Designing an antibody against an archaeal DUF1805 protein

The target is a DUF1805 domain-containing protein from Archaea.

Target sequence: MAVVTDAGMVGCGAFDVDALEKFGYPAARVKPAGSASSIETVEDLLRGEIKGANRSACERGVAVGMTGREALDRL

Starting antibody Fv, numbered sequentially along each chain: VH: QVQLVESGGGVVQPGRSLRLSCAASGFDVDDYEMHWVRQAPGKGLEWVAVIWVGEDLTYYTDSVKGRFTISRDNSKNTLYLQMNTLRAEDTAVYYCARVLLVRTPRAHRYMDVWGKGTTVTVSS VL: DIQMTQSPSSLSASVGDRVTITCRASQSVGTDLNWYQQKPGKAPKLLIYAASSLQSGVPSRFSGSGSGTDFTLTISSLQPEDFATYYCQQQYRMPLTFGGGTKVEIK

Predicted structure:
Amino acid sequence: MAVVTDAGMVGCGAFDVDALEKFGYPAARVKPAGSASSIETVEDLLRGEIKGANRSACERGVAVGMTGREALDRL
Amino acid sequence: QVQLVESGGGVVQPGRSLRLSCAASGFDVDDYEMHWVRQAPGKGLEWVAVIWVGEDLTYYTDSVKGRFTISRDNSKNTLYLQMNTLRAEDTAVYYCARVLLVRTPRAHRYMDVWGKGTTVTVSS
Amino acid sequence: DIQMTQSPSSLSASVGDRVTITCRASQSVGTDLNWYQQKPGKAPKLLIYAASSLQSGVPSRFSGSGSGTDFTLTISSLQPEDFATYYCQQQYRMPLTFGGGTKVEIK
């Protein structure tokens, strides 16, 4: 599961954000946060915690420790 | 006590190299986003470089890309700035800074700890 | 790159005066705007983060406001120890950028 914006994406933990950096595509991945045990819905993704981000996402202000929503606001 | 102390500044000729060190105490340098910021004599603050948490990804201001390298050594708890091909316009006080991420309830990031600075003078 | 324009570049004021410093971003930075104080010969010190949040240990006479592109730092009653240069800084996108600074001198 992933949410895509005009500039980039936030996805679940299965996404290879480093591979997407080869194309300069801003990407980050989340882990479950709060009461969620997995990323099953868009809302789970938005509440999830960023655990990895590629350079293009970091340049746009995405940081480890943000929520998925906060990261998407930068993308 | 959380502290950053820079060293390695000096007077060098254009085209030469210098390595700055930033020794951290009271925290692990790997756990935080770390930056270099410089200030030319009588001028404002200029951001230079970042090294991010986890992946050791880096980014640089345009004027130093290809010449400067930010890095860290976990065993020495030290951040470095390798400055190659120095130019007169690189003359500045160089600060290292730690960025803290605070959540209340939204994430906010800022440079919460700065070193004392080390002076680099590039002149013939 | 996001340009940060501070105004004024310098000012002189008396103890007790209300001082206002402005910062304008060339594009929206949301509330990812920090204010730093720098005294001569010293490193910068954080005053305000997230546009309006006061850092722990900073006197309540300092306040920040704004979002998007227009931001203000206010010192409600200037004290002798407030002689310094003040910088805004956007934390929204790389490269991080500072305003040009505002030097505050006490008469």

All structures and binding outcomes here come from computation, not experiment.

1. Is a variant combining VH arginine 103 to tyrosine, VH alanine 107 to asparagine and VL methionine 94 to lysine a gain or a loss? Seemingly a large loss in predicted binding. In the starting design, VH Arg103 forms a salt bridge with the target's Glu70 and hydrogen-bonds to its Gly65 backbone. The backbones of VH Ala107 and VL Met94 bond to target Glu70 and Glu59, respectively. The variant cannot be placed reliably on the target, so no single substitution can be blamed, and the starting design remains the current lead.

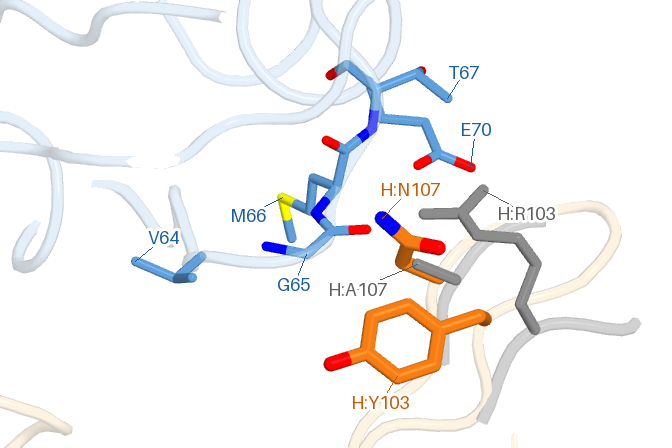
VH alanine 107 to asparagine and arginine 103 to tyrosine, overlaid on the earlier pose near target Gly65, Met66 and Glu70, with old side chains gray, new ones orange and target residues blue. The close-ups each come from a single predicted structure, whose polar contacts are dashed; some don't hold up in repeat predictions, and the text doesn't count them.

2. Do VH leucine 101 to valine, arginine 103 to lysine and arginine 109 to tyrosine together affect binding? They seem to: predicted binding weakens sharply. The original residues, all in CDR-H3, meet one target loop, with VH Leu101 against its Gly65, VH Arg103 bonded to that glycine and VH Arg109 against its Ala63. Lysine keeps the charge at 103, yet no dependable pose emerges to show what goes amiss. All three are dropped.

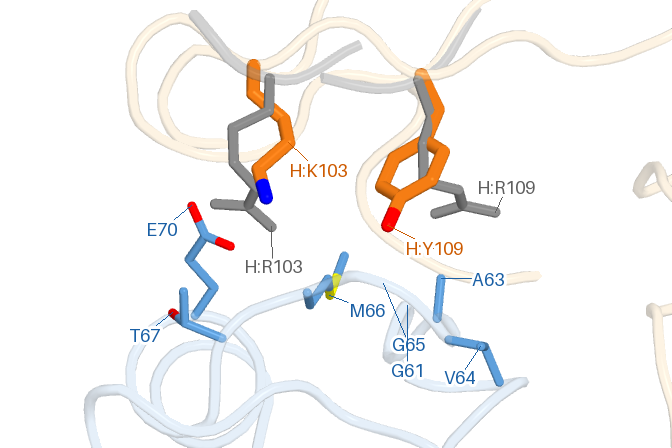
VH arginine 109 to tyrosine and arginine 103 to lysine, overlaid on the earlier pose near target Ala63, Gly65 and Glu70.

3. In which direction does VH threonine 104 to glycine push binding? Nowhere much; the prediction stays put. This CDR-H3 threonine has no consistent contact, and glycine only grazes the target's Glu70. VH Val53 and Leu101 newly rest against target Val64 and Met66, respectively, without evident benefit. The side chain looks dispensable, but the current lead keeps it.

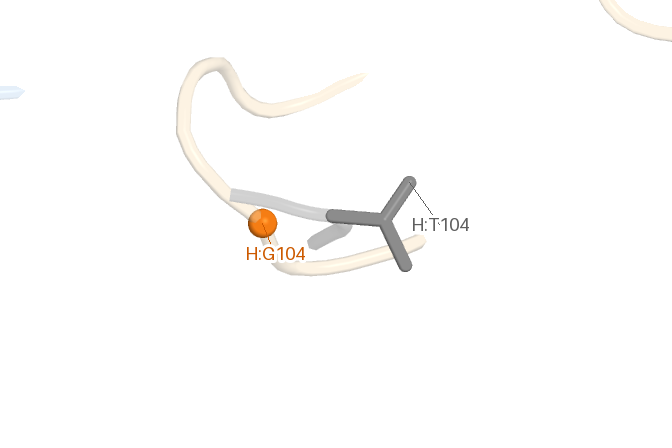
VH threonine 104 to glycine, with the old binder overlaid on the new pose.

4. Does VH tryptophan 52 to tyrosine undermine what the current lead does well? Yes, it is predicted to weaken binding. In CDR-H2, tryptophan lies across Cys58 and Glu59 on a target helix, whereas tyrosine reaches only the cysteine. VH Tyr59 gains a hydrogen bond to target Glu59, but VH Arg109 also comes near the like-charged target Arg74. The smaller ring probably covers the helix less well, and tryptophan stays.

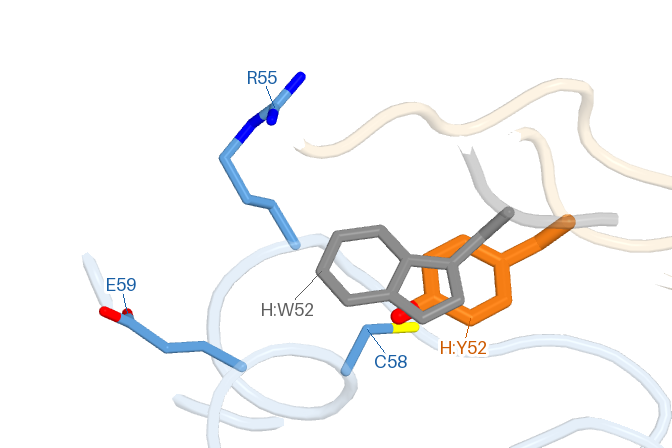
VH tryptophan 52 to tyrosine beside target Arg55, Cys58 and Glu59.

5. Would you call VL methionine 94 to serine a gain or a loss? A gain, by the prediction. Both residues sit against the target's Glu59 and share a backbone-to-backbone hydrogen bond with it, so this CDR-L3 contact needs no long side chain. A smaller one may let the surfaces settle together. VH Val53 and Leu101 pick up target Val64 and Met66, but they did that in variant 3 to no advantage, so the contacts do not fully explain the gain. This variant becomes the current lead.

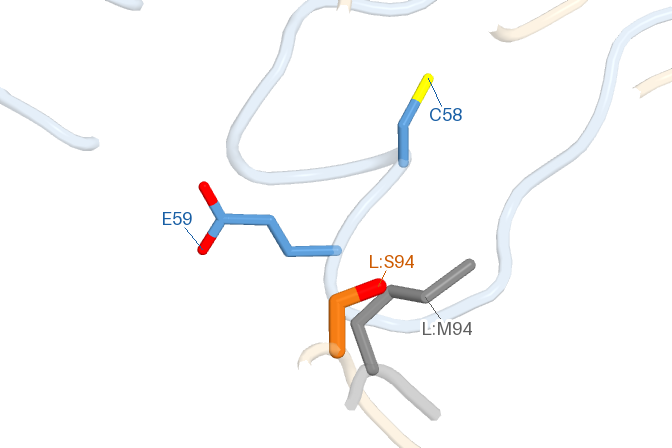
VL methionine 94 to serine beside target Cys58 and Glu59.

6. Does VH arginine 103 to histidine affect how the antibody binds? It seems to: modelled binding improves. In the current lead, the arginine bonds to the target's Gly65 backbone but no longer pairs with its Glu70. Histidine both hydrogen-bonds to that glutamate and rests against it. A compact polar ring may suit this spot better than a long, flexible chain, and histidine is carried forward.

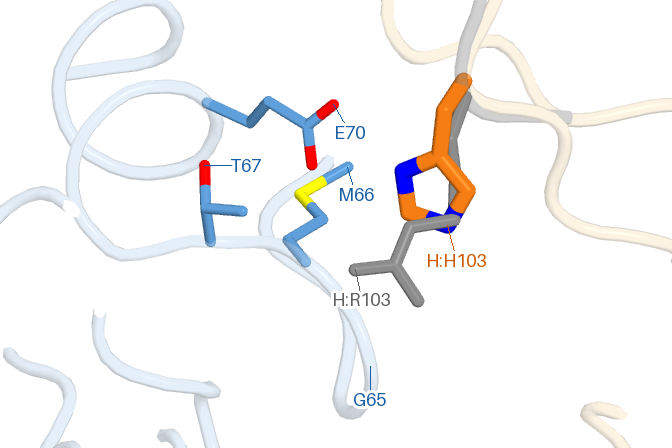
VH arginine 103 to histidine beside target Gly65, Met66 and Glu70.

7. Which way does VH tryptophan 52 to methionine move binding? Steeply downward, in the prediction. Like tyrosine, methionine keeps the target's Cys58 and loses its Glu59. New contacts from VH Tyr59 to target Cys58 and from VH Arg109 to target Ala63 do not compensate. A broad, rigid ring appears to matter more than hydrophobicity alone, so tryptophan is retained.

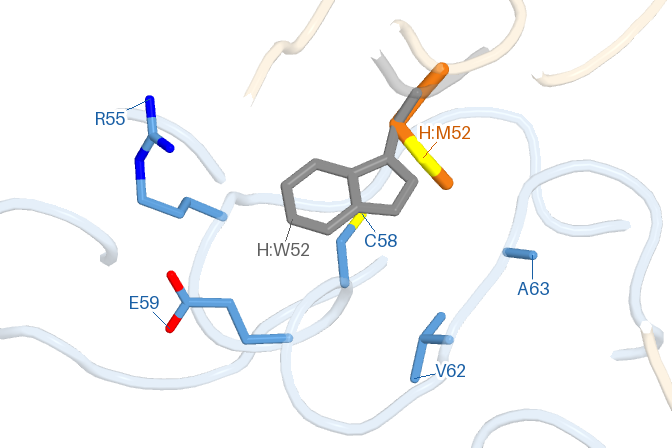
VH tryptophan 52 to methionine beside target Arg55, Cys58 and Glu59.

8. Does VH alanine 107 to isoleucine undercut the current lead? Yes, predicted binding falls a long way. Alanine now nestles against the target's Met66 and Glu70 while its backbone bonds to target Arg74. Isoleucine keeps the packing but loses the bond. VH Leu101 also leaves target Gly65 and Met66, and VH His103 stops resting on target Glu70. The branched side chain probably props CDR-H3 away from the surface, and alanine stays.

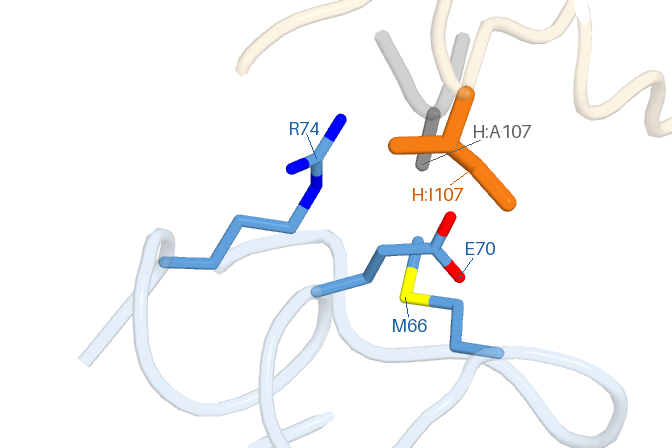
VH alanine 107 to isoleucine beside target Met66, Glu70 and Arg74.

9. Is the combination of VH threonine 104 to glycine, VH arginine 109 to lysine and VL aspartate 32 to tryptophan a gain or a loss? Seemingly a loss in computed binding. VL Asp32, in CDR-L1, forms a salt bridge with the target's Arg74; tryptophan gives that up and lies against target Arg60 as the pose shifts. VH Lys109 bonds to the backbone of target Cys58 and Glu59, where arginine only brushed the neighboring loop, and VH Gly104 makes no lasting contact. VH Thr58 loses its bond to target Arg55. The missing salt bridge is a plausible cause, though it is not isolated, and the variant is set aside.

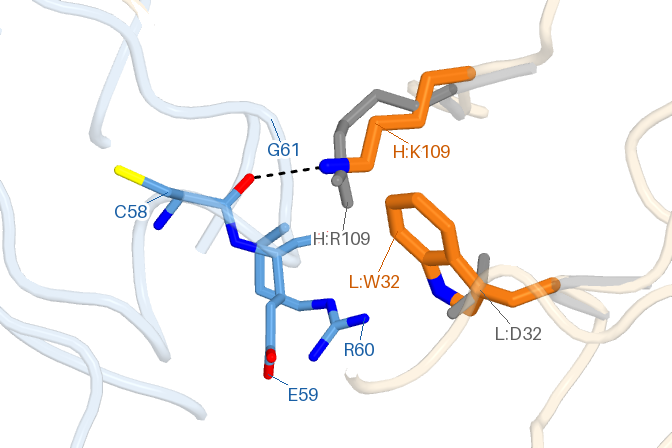
VH arginine 109 to lysine and VL aspartate 32 to tryptophan near target Cys58, Glu59 and Arg60, with the old binder overlaid on the new pose.

10. Does VL serine 94 to alanine affect binding? It doesn't appear to in the prediction. Alanine preserves the backbone bond and the packing with the target's Glu59, and VH Arg106 moves away from target Arg74 to no clear effect. Small size therefore seems more important than the hydroxyl. The current lead keeps serine.

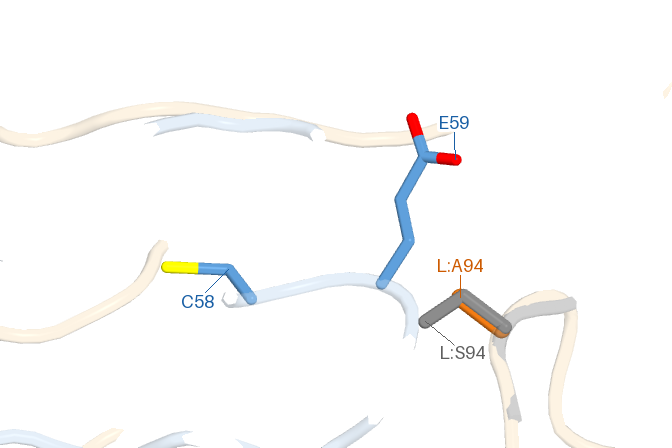
VL serine 94 to alanine beside target Cys58 and Glu59.

11. Where does VH threonine 58 to isoleucine send binding? Downward, as modelled. The backbone of this CDR-H2 threonine hydrogen-bonds to the target's Arg55, while isoleucine makes only glancing contact. A side chain can influence a backbone bond, and this hydrophobic one may shift the local chain out of position. Threonine stays.

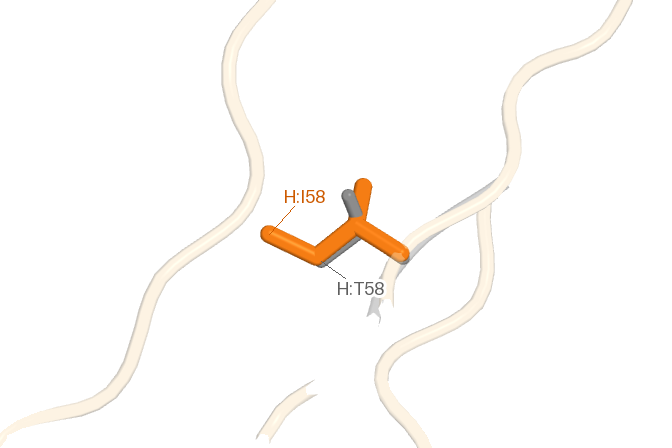
VH threonine 58 to isoleucine in close-up.

12. Does VH leucine 57 to alanine undermine the current lead? No, predicted binding keeps pace. Leucine lies against the target's Asn54 and Arg55, and alanine retains only the arginine. The contact with the asparagine apparently adds little, but with nothing gained, leucine remains.

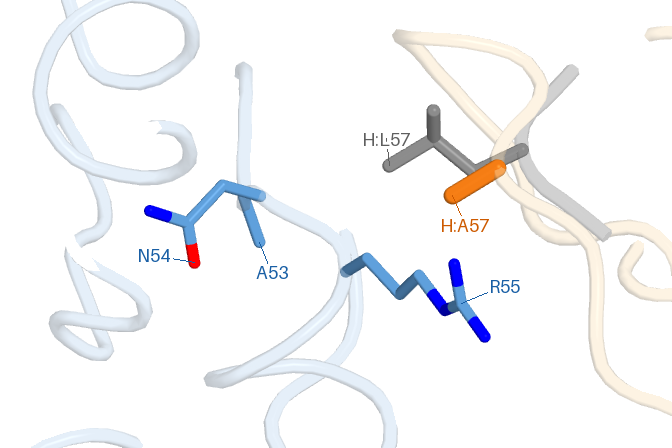
VH leucine 57 to alanine beside target Ala53, Asn54 and Arg55.

13. Do VH tyrosine 59 to arginine, threonine 104 to glycine and arginine 109 to lysine add up to a gain or a loss? Seemingly a gain in predicted binding. VH Arg59 keeps the tyrosine's packing on the target's Glu59 and adds a salt bridge. The VH Gly104 backbone bonds to target Glu70, which threonine did not hold, and VH Lys109 turns a faint touch on target Gly61 into packing and a bond to its backbone. VH Arg106 also pairs with target Asp73, while VH Glu55 moves away from the like-charged target Asp18. Better charge matching may be the reason, but no substitution earns the credit alone. All three enter the current lead.

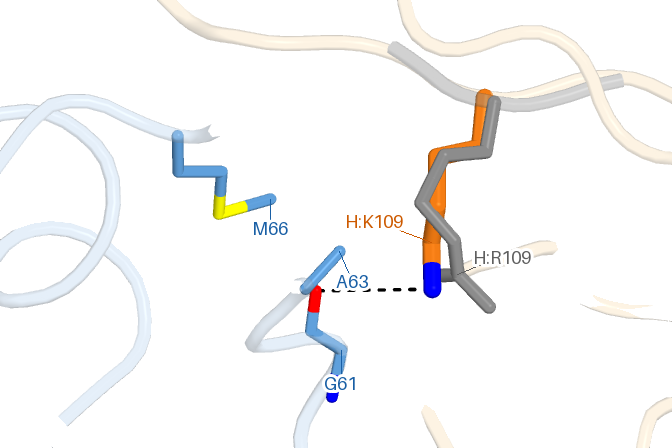
VH arginine 109 to lysine beside target Gly61, Ala63 and Met66.

14. Do VH leucine 57 to phenylalanine, threonine 58 to arginine and histidine 108 to asparagine change binding? They seem to: predicted binding is much weaker. Yet VH Phe57 still meets the target's Asn54 and Arg55, the VH Arg58 backbone still bonds to that arginine, and VH Asn108 grazes target Arg74 as histidine did. Elsewhere, new hydrogen bonds form to target Asp73 and Arg74, but VH Ala107 leaves target Met66 and VH Glu55 again nears target Asp18. These contacts do not readily explain so large a drop, and the variant is discarded.

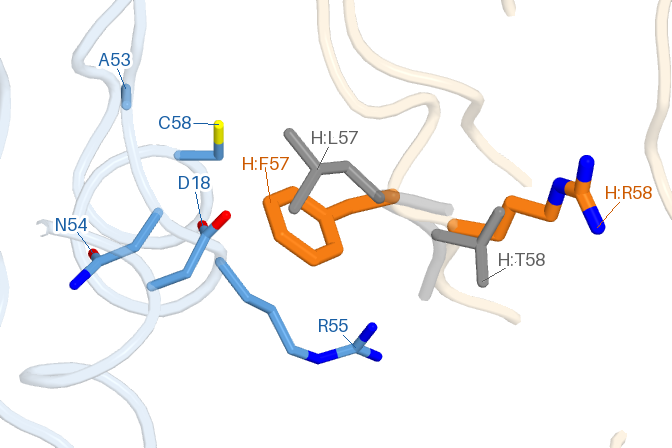
VH leucine 57 to phenylalanine and threonine 58 to arginine beside target Asp18, Asn54 and Arg55.

15. In which direction does VH threonine 58 to asparagine push binding? Neither way, as far as the prediction shows. Unlike isoleucine, asparagine preserves the backbone bond to the target's Arg55, suggesting that a modest polar side chain is enough here. VH Arg106 trades packing on target Asp73 for a bond to its backbone. Threonine is kept.

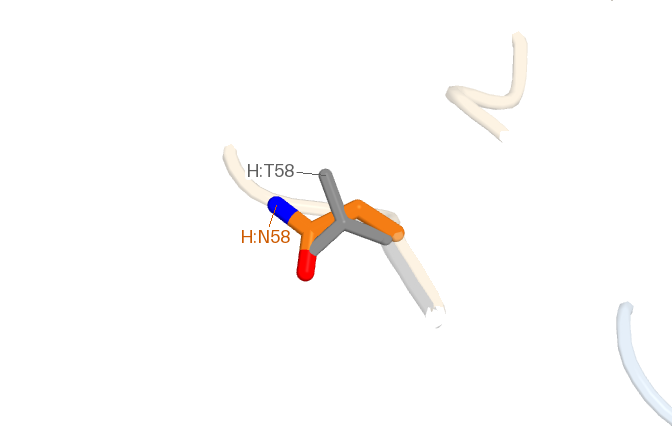
VH threonine 58 to asparagine in close-up.

16. Does VH arginine 106 to proline erode what the current lead has? No, expected binding holds about level. This CDR-H3 arginine rests on the target's Asp73 and forms a salt bridge with it, but also sits near the positive target Arg74. Proline merely brushes the aspartate. Losing attraction and repulsion together may roughly cancel, and arginine stays.

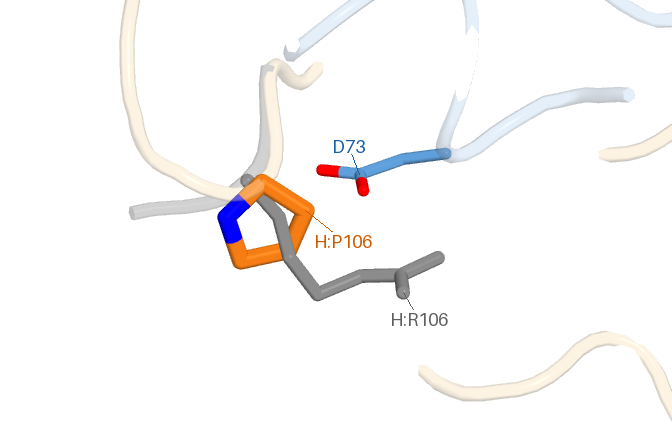
VH arginine 106 to proline beside target Asp73.

17. Is VH alanine 107 to arginine a gain or a loss? Seemingly a heavy loss in predicted binding. Arginine forms a salt bridge with the target's Glu70 and keeps the backbone bond to its Arg74, but gives up its Met66. VH His103 and Gly104 both lose their hold on that same glutamate. As with isoleucine, extra bulk appears to displace the neighbors, and a new charge pair does not repay the cost. Alanine is retained.

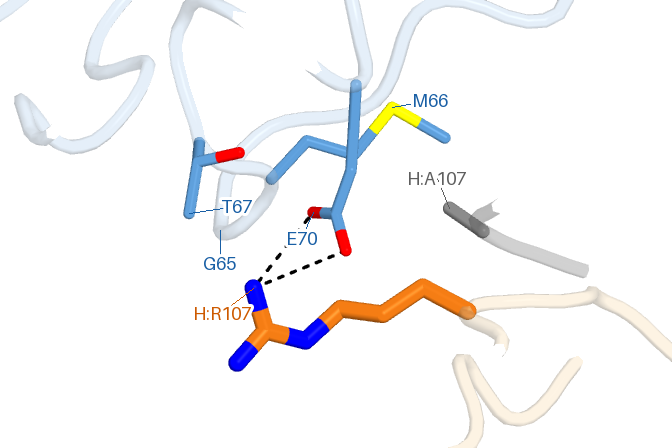
VH alanine 107 to arginine beside target Gly65, Met66 and Glu70.

The best design overall is variant 13, which carries VH Arg59, His103, Gly104 and Lys109 with VL Ser94. It has a confidently modelled interface and is predicted to bind far better than the starting design.

Final sequence: VH: QVQLVESGGGVVQPGRSLRLSCAASGFDVDDYEMHWVRQAPGKGLEWVAVIWVGEDLTRYTDSVKGRFTISRDNSKNTLYLQMNTLRAEDTAVYYCARVLLVHGPRAHKYMDVWGKGTTVTVSS VL: DIQMTQSPSSLSASVGDRVTITCRASQSVGTDLNWYQQKPGKAPKLLIYAASSLQSGVPSRFSGSGSGTDFTLTISSLQPEDFATYYCQQQYRSPLTFGGGTKVEIK

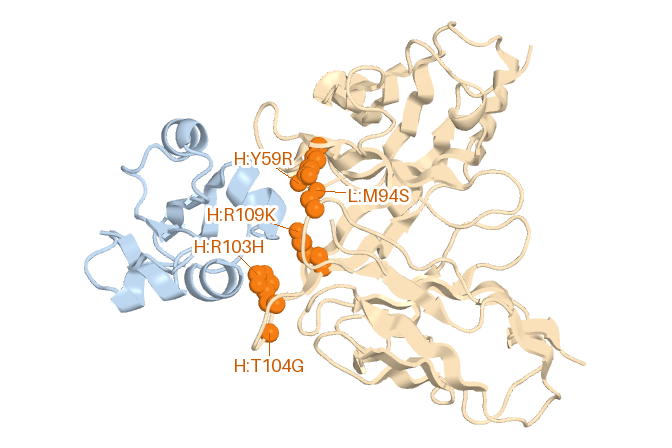
The whole final complex, with the target pale blue, the binder pale orange and side chains that differ from the start as orange spheres.

So what does this target want from a binder? On the helix bearing its Arg55, Cys58 and Glu59, the predictions favor a broad tryptophan at VH 52, a small residue at VL 94, and threonine or asparagine at VH 58 with the backbone bond intact. Around the target's Met66 and Glu70, they favor histidine at VH 103 and a small alanine at VH 107, which lets CDR-H3 lie close. Arginine at VH 59 facing target Glu59, glycine at VH 104 and lysine at VH 109 are favored as a set. VL Asp32 looks worth keeping opposite target Arg74, though it was never changed alone, while VH 57 tolerates alanine and VH 106 tolerates proline.

The predictions argue against shrinking VH Trp52, putting isoleucine at VH 58 or enlarging VH Ala107, even when the larger side chain brings a salt bridge of its own.